# An antibody Fv against a plasmid stabilization protein, edit by edit

The starting design is an antibody Fv that sits mainly against the helices of its target, a plasmid stabilization protein from Bacillaceae.

Starting design: VH: QVQLVQSGAEVKKPGASVKVSCKGSGYTFTDYYMHWVRQAPGQRLEWIGEINPESDRTKYNQKFKGRVTLTVDISASTAYMELSSLRSEDTAVYYCARGQTPLPDGVLAIWGQGTLVTVSS VL: DVVMTQSPLSLPVTPGEPASISCRSSQSDPIDAFLSLLNWYLQKPGQSPQLLIYGDDELASGVPDRFSGSGSGTDFTLKISRVEAEDVGVYYCMQASLSTPTFGQGTKVEIK

Target: MYDIIFSKQAKKFIDKQDKVTKKRLRNAMLELSENPYRAKDVKKLKGDKAYRKRVANFRIIFDIIDQKLVVNVLKVDNRGQVYRK

Co-folded model of the target and the binder:
């Protein structure tokens, strides 16, 4: 199993979410912790060591530190941000 | 009707091992984590560990310091918990419990009937 | 090692009246609390535990709606709007996290 650590941005974003969204994001983190290489809806970002996981209208940007068995959550945000337009 | 049926009561001496079985029926055995929980007389519930029947991946409560081994037999839809180097304080009712979803979310939705293990000299 | 503390430990009740059980987590960091959800179980006399509430506030299948869960972070409450005779037993909260799940001490509910 992988430990999960969070960036400052990820912590702030998660903290602002309602309970339903937090539960949805938590389930995504459980999936990454179990096996980040077999988690659903994951794509490696081109030209980068980072990965992207989709969760409904959210995305999680993370990298993997295999030597420490750590998933490093770099960013969490809304996909497409349609409500700003 | 999802059901978990456990093996019968056991009496053991200190230093022995015990292996408790838990047969699942009414669901796809490999879709859910199996958890093990115990309850010593008059004590709170205590989580022992979990196993993913599909991958055989396990996670254990560190309190048991490698004395516990969780396994599955997929063809028999049966999970096993083996506890070695038994002590008198291991006297408890041992439960298997199935997860609610395929994720390791720790929600113990369906419980077996319990197996009393008595450790006495 | 998250410690779950229930209050009260013994709760004599009168049928038809409301009851409330409190559960506090020693886990105070907001991100660790995000990774942890609370479940409630009832163990009736001589029976296996049964799930009542999962995910802080979700009612388990077949559980009457007189039961409800609330709270967040470190403070959680189970409420019974109108206690019935079949509600007697020991209630346990349990935090479920990526670390070791842990149970509270239990609250014994009995008819007075």
């Amino acid at each position: 199993m992988y430990d999960i650590i969070f960036s400052k941005q990820a912590k702030k974003f998660i903290d602002k979410q309602d309970k339903v969204t937090k539960k949805r994001l938590r389930n995504a983190m459980l999936e990454l912790s179990e096996n980040p290489y077999r988690a659903k809806d994951v794509k490696k970002l081109k030209g980068d060591k980072a990965y992207r996981k989709r969760v409904a209208n959210f995305r999680i940007i993370f990298d993997i530190i295999d030597q420490k068995l750590v998933v490093n959550v770099l960013k969490v945000d809304n996909r497409g941000q349609v409500y700003r337009k | 009707q999802v059901q978990l049926v456990q093996s019968g009561a056991e009496v053991k001496k200190p230093g022995a091992s015990v292996k408790v079985s838990c047969k699942g029926s009414g669901y796809t055995f490999t879709d859910y984590y199996m958890h093990w929980v115990r309850q010593a007389p008059g004590q709170r519930l205590e989580w022992i560990g979990e196993i993913n029947p599909e991958s055989d991946r396990t996670k254990y409560n560190q309190k048991f310091k490698g004395r516990v081994t969780l396994t599955v037999d997929i063809s028999a839809s049966t999970a096993y918990m083996e506890l070695s180097s038994l002590r008198s304080e291991d006297t408890a009712v041992y439960y298997c419990a199935r997860g609610q979803t395929p994720l390791p979310d720790g929600v113990l939705a369906i419980w077996g009937q319990g197996t009393l293990v008595t450790v006495s000299s | 090692d998250v410690v779950m503390t229930q209050s009260p430990l013994s709760l004599p009740v009168t049928p038809g009246e409301p009851a409330s059980i409190s559960c506090r987590s020693s886990q105070s960091d907001p991100i660790d609390a995000f990774l942890s959800l609370l479940n409630w179980y009832l163990q009736k006399p001589g029976q296996s535990p049964q799930l009542l509430i999962y995910g802080d506030d979700e009612l388990a299948s077949g559980v009457p709606d007189r039961f409800s869960g609330s709270g967040s972070g470190t403070d959680f409450t189970l409420k019974i709007s109108r206690v019935e005779a079949e509600d007697v037993g020991v209630y346990y909260c349990m935090q479920a996290s990526l670390s070791t799940p842990t149970f509270g001490q239990g609250t014994k509910v009995e008819i007075k």

Binder residues carry H: for the heavy chain or L: for the light chain, target residues have no prefix, and numbering is sequential along each chain. All structures and binding effects here are computed, and would need experiments to confirm them.

In CDR-L1, L:Phe34 nestles among Phe6, Ile14, Lys22, Leu25, Arg26 and Met29, while L:Ile31 and L:Leu35 also meet Phe6. Acidic CDR-L2 residues pair with Lys19 and Lys23. From the heavy chain, H:Tyr33, H:Asn52 and H:Arg57 converge on Glu34.

Each round edits the reference, the best design so far, beginning with this one.

## Round 1: L:F34P and L:E58R

Would L:F34P with L:E58R be a step backward for this binder?

Prediction: Yes, binding worsens. L:Pro34 only grazes Phe6, giving up the aromatic ring's broad packing. In CDR-L2, L:Arg58 puts a positive charge beside Lys23, where glutamate forms a salt bridge. The pose shifts, parting L:Ile31 from Phe6 and breaking the backbone hydrogen bond from framework L:Gly71 to Lys19. Either edit could be responsible, and neither is kept.

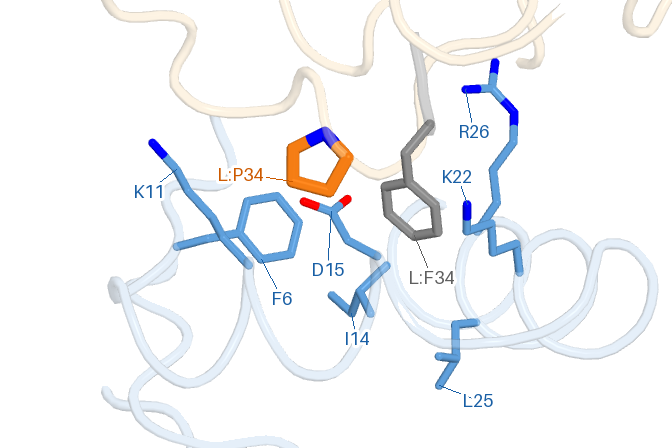
L:F34P is shown with the old side chain gray, the new one orange, and target residues including Phe6, Ile14 and Leu25 blue. Here and below, any dashes link polar atoms that lie close in one sampled model; the text goes by what most predictions agree on, which may be fewer bonds.

## Round 2: H:Y33N and L:L35Y

For binding to the target, is H:Y33N with L:L35Y an upgrade or a downgrade?

Prediction: A large downgrade. The binder adopts a different pose. In CDR-H1, H:Asn33 hydrogen-bonds to Arg26 instead of Glu34, and L:Tyr35 leaves Phe6 for Ile5, Ile65 and Asn72, hydrogen-bonding to the last. These new contacts appear to be a poor substitute, and the reference stands.

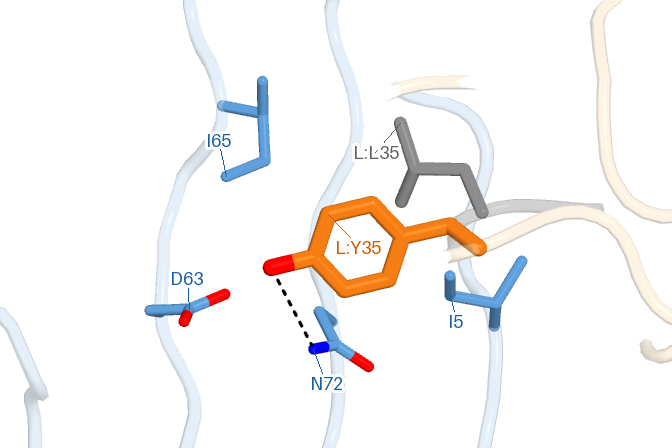
L:L35Y appears near Ile5, Ile65 and Asn72, with the old binder laid onto the new pose.

## Round 3: L:L35V and L:S36T

How does the variant with L:L35V and L:S36T bind compared with the reference?

Prediction: It binds more weakly. L:Val35 still meets Phe6 and adds a backbone hydrogen bond to Arg26, which L:Thr36 only brushes, as serine does. L:Asp56 also gains contact with Lys19. The contacts do not explain the loss, though adjacent beta-branched residues might strain the loop. Both edits are dropped.

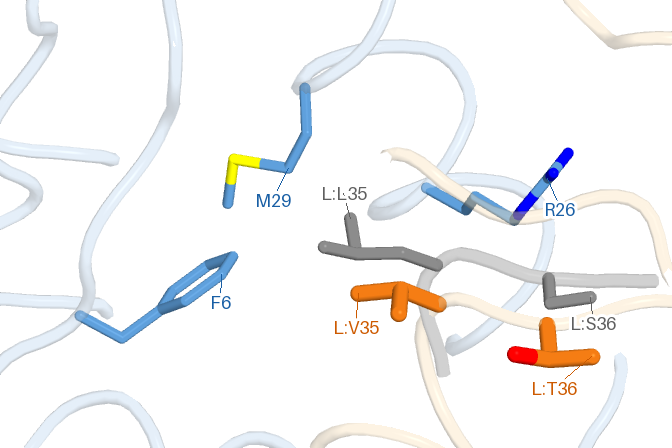
L:L35V and L:S36T are drawn with Phe6, Arg26 and Met29.

## Round 4: H:N52K and H:L103H

Are H:N52K and H:L103H together predicted to strengthen or weaken binding?

Prediction: They weaken it. In CDR-H2, lysine loses the asparagine's hydrogen bond to Glu34 and forms no salt bridge in return. In CDR-H3, histidine gives up leucine's packing against Asn27 and Glu31 and scarcely reaches Glu34. Either loss may outweigh a new contact between H:Pro104 and Glu34, and the reference stays.

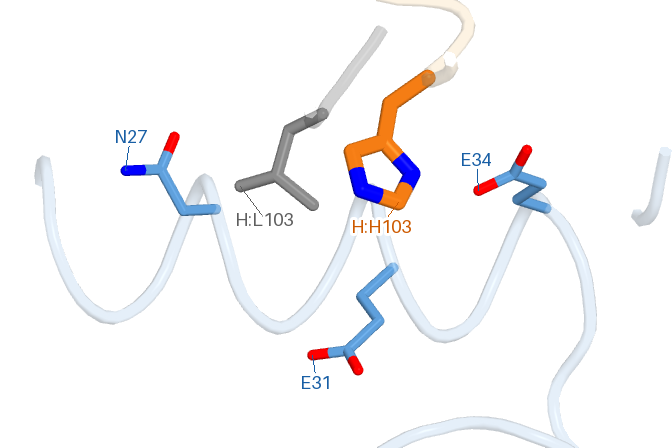
H:L103H is shown with Asn27, Glu31 and Glu34.

## Round 5: L:D56E

Would L:D56E be a step backward?

Prediction: No, a step forward. In CDR-L2, L:Asp56 merely skims Lys19, whereas L:Glu56 forms a salt bridge with Arg26. The charge is unchanged, so the benefit probably comes from the reach of the extra methylene group. This variant becomes the reference.

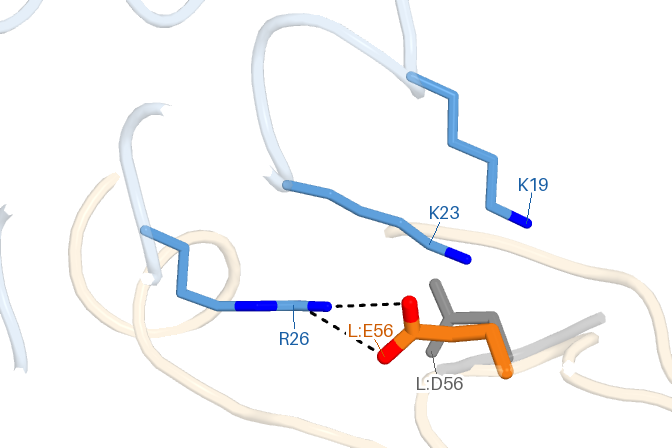
L:D56E appears with Lys19, Lys23 and Arg26.

## Round 6: L:L37Q and L:E58D

Is L:L37Q with L:E58D an upgrade or a downgrade for binding?

Prediction: An upgrade. Leucine's packing against Arg26 fades to a light touch with L:Gln37, L:Asp58 preserves the salt bridge to Lys23, and H:Arg57 loses its hydrogen bond to the Glu34 backbone. Nothing here clearly explains the gain, although a polar amide may suit these charged surroundings. Both edits join the reference.

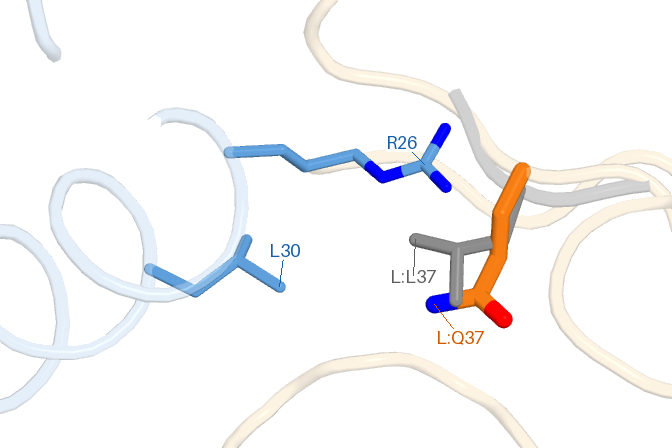
L:L37Q is drawn beside Arg26 and Leu30.

## Round 7: H:Q100L and L:D32K

How does binding with H:Q100L and L:D32K compare with the reference?

Prediction: It is about the same. Neither position, in CDR-H3 and CDR-L1 respectively, holds a lasting target contact before or after, which may be why even a charge reversal is tolerated. The pair is not carried forward.

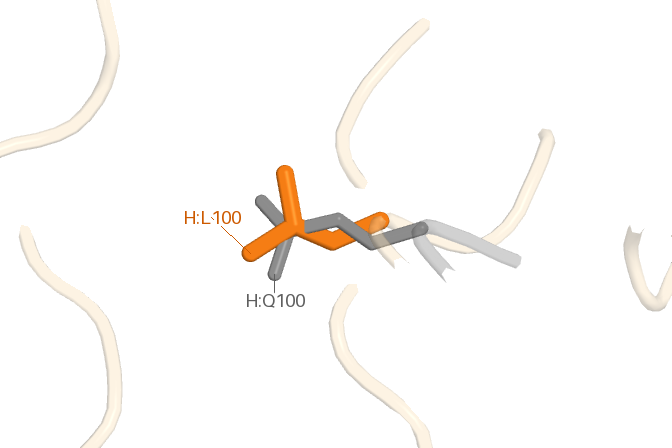
H:Q100L is shown with no target residue close enough to draw.

## Round 8: H:R57E and L:L35D

Are H:R57E and L:L35D expected to strengthen or weaken binding?

Prediction: They weaken it greatly. In the reference, H:Arg57 rests against Met1 and L:Leu35 against Phe6. The variant cannot be placed reliably, so its contacts are unknown. Plausibly, glutamate is repelled by Glu34, and aspartate is costly to bury beside an aromatic ring. Both edits are discarded.

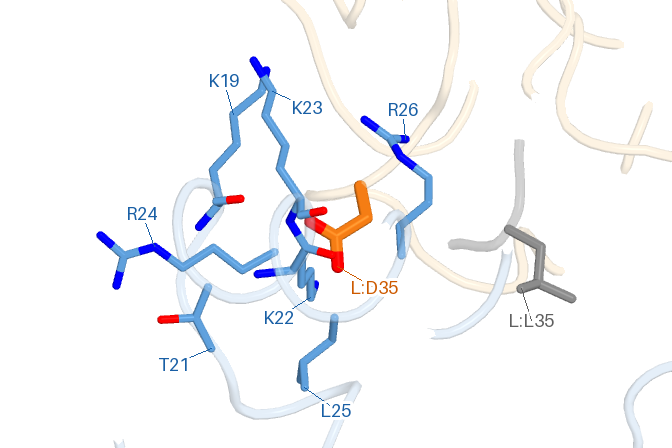
L:L35D is laid onto the earlier design's pose, with target residues including Lys22, Leu25 and Arg26.

## Round 9: L:I31L

Would L:I31L set this binder back?

Prediction: Yes, binding worsens. L:Ile31 lies against Phe6 and Lys11, while leucine retains only Phe6. These side chains are equal in size, so the position of the branch seems to matter. Isoleucine stays.

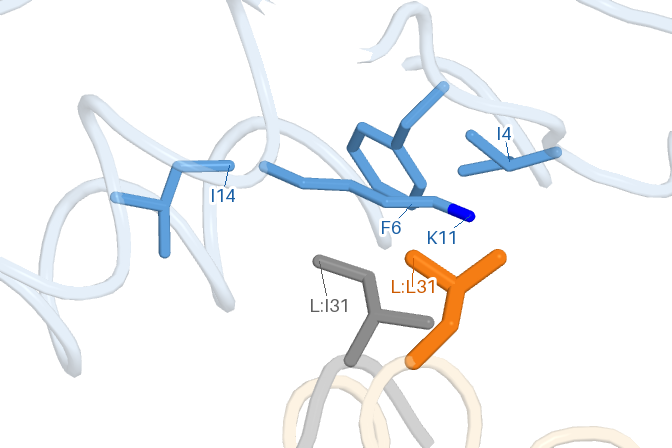
L:I31L appears with Ile4, Phe6, Lys11 and Ile14.

## Round 10: H:Q100L and L:A33Q

For binding, is H:Q100L with L:A33Q an upgrade or a downgrade?

Prediction: An upgrade. Neither position engages the target consistently, before or after, so contacts offer no explanation. An effect on loop shape is possible. H:Q100L also features in the neutral pair of round 7, but neither edit is tested alone, so the credit goes to the combination, which enters the reference.

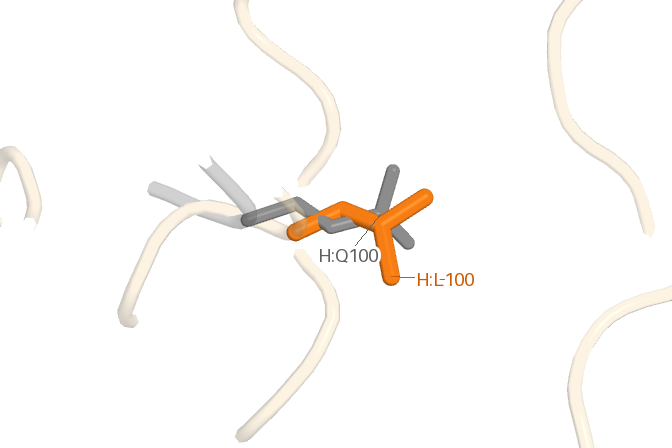
H:Q100L is pictured without target residues, none being near enough to include.

## Round 11: H:P104N and L:L98N

How does the variant with H:P104N and L:L98N bind relative to the reference?

Prediction: It binds more weakly. H:Pro104 sits against Glu34, whereas asparagine makes only glancing contact with Met1, Leu30 and Glu34. In CDR-L3, L:Leu98 covers Ile4, Leu30 and Ser33, and its replacement disengages. Lost nonpolar packing or a looser CDR-H3 could be the cause, despite L:Gln37 settling against Arg26. Neither edit is kept.

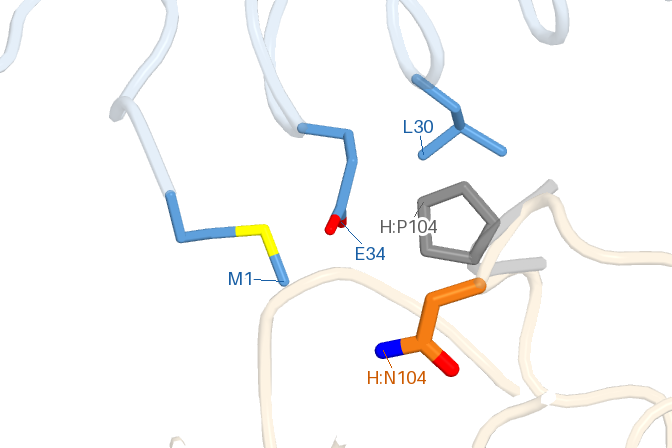
H:P104N is drawn with Met1, Leu30 and Glu34.

## Round 12: H:D56G

Is H:D56G predicted to strengthen or weaken binding?

Prediction: Neither; binding stays about the same. This CDR-H2 position has no persistent target contact as aspartate or glycine. H:Pro104 loses its contact with Glu34, apparently at little cost. The reference keeps H:Asp56.

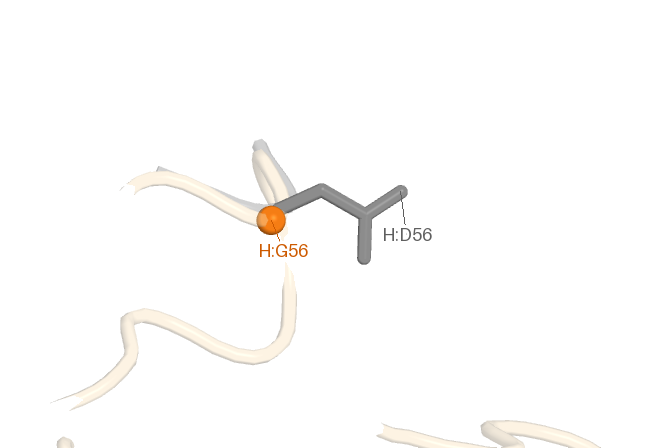
H:D56G appears with no target residue near enough to show.

## Round 13: L:F34K

Would L:F34K be a step backward?

Prediction: Yes, binding worsens sharply. L:Phe34 fits among Ile14, Lys22, Leu25, Arg26 and Met29, but lysine finds no stable partner and the binder takes a different pose. Together with round 1, this suggests that the large nonpolar ring anchors the interface. Phenylalanine stays.

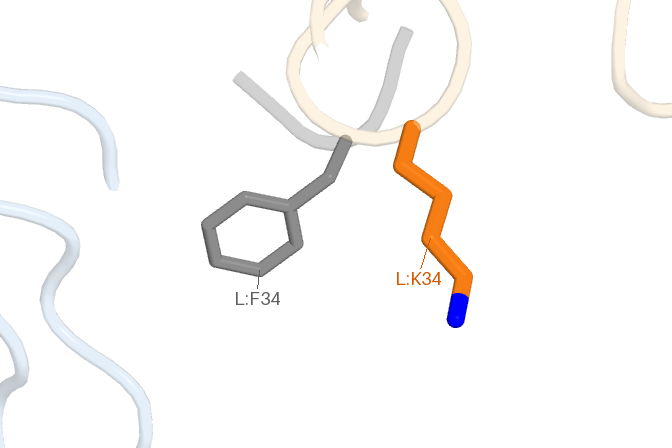
L:F34K is shown with the old binder laid onto the new pose and no target residue close enough to draw.

## Round 14: L:L35F

Is L:L35F an upgrade or a downgrade for binding?

Prediction: A large downgrade. Phenylalanine keeps leucine's contacts with Phe6 and Met29 and adds Ile4, while L:Gln37 gains contact with Arg26. However, L:Glu56 loses its salt bridge to Arg26, and L:Leu98 parts from Ser33. The bulkier ring probably disturbs the surrounding fit, and the edit is dropped.

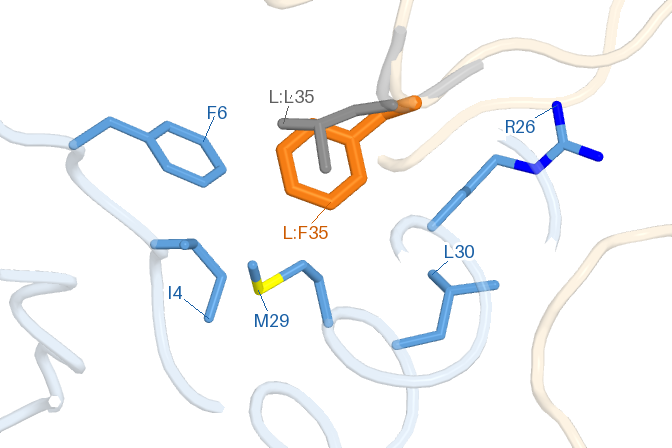
L:L35F appears among Ile4, Phe6, Arg26, Met29 and Leu30.

## Round 15: H:Y33R and H:L103I

How does binding with H:Y33R and H:L103I compare with the reference?

Prediction: It is weaker. H:Tyr33 both hydrogen-bonds to Glu34 and lies against it, while arginine offers a salt bridge instead. H:Ile103 keeps Asn27 but loses Glu31. The new charge pair seemingly fails to make up for what is lost, though the edits cannot be judged separately. Neither is kept.

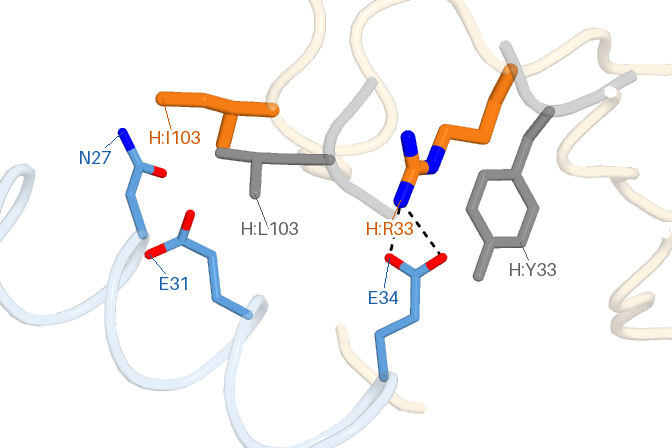
H:Y33R and H:L103I are drawn with Asn27, Glu31 and Glu34.

## The final design

The best design carries L:D56E, L:L37Q, L:E58D, H:Q100L and L:A33Q. It is predicted to bind far better than the start, and its interface is modelled with confidence.

Final sequence: VH: QVQLVQSGAEVKKPGASVKVSCKGSGYTFTDYYMHWVRQAPGQRLEWIGEINPESDRTKYNQKFKGRVTLTVDISASTAYMELSSLRSEDTAVYYCARGLTPLPDGVLAIWGQGTLVTVSS VL: DVVMTQSPLSLPVTPGEPASISCRSSQSDPIDQFLSQLNWYLQKPGQSPQLLIYGEDDLASGVPDRFSGSGSGTDFTLKISRVEAEDVGVYYCMQASLSTPTFGQGTKVEIK

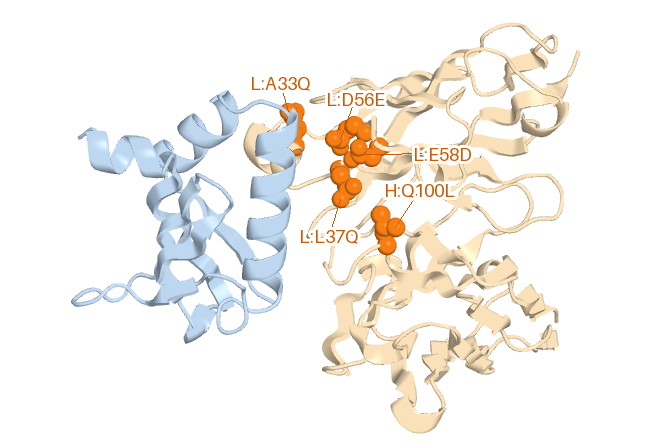
The whole final complex shows the target in pale blue, the binder in pale orange, and side chains that differ from the start as orange spheres.

## What does this target want from a binder?

The predictions favor closely fitted nonpolar side chains on the surface around Phe6, Ile14, Met29 and Leu30: an aromatic anchor at L:Phe34, supported by L:Ile31, L:Leu35 and probably L:Leu98. Shape appears to count as well as hydrophobicity, since every variant replacing L:Leu35 fares worse, whether the substitute is smaller, larger or charged.

They also favor acidic residues facing Lys19, Lys23 and Arg26, supplied by L:Glu56, L:Asp57 and L:Asp58, with the longer glutamate reaching Arg26. At Glu34, they favor hydrogen bonds from H:Tyr33 and H:Asn52 and a salt bridge from H:Arg57, with H:Leu103 resting on nearby Asn27 and Glu31.

The computed results argue against putting charges into the nonpolar patch, placing like charges near Lys23 or Glu34, and assuming that an added contact or salt bridge will repay disturbing an existing fit.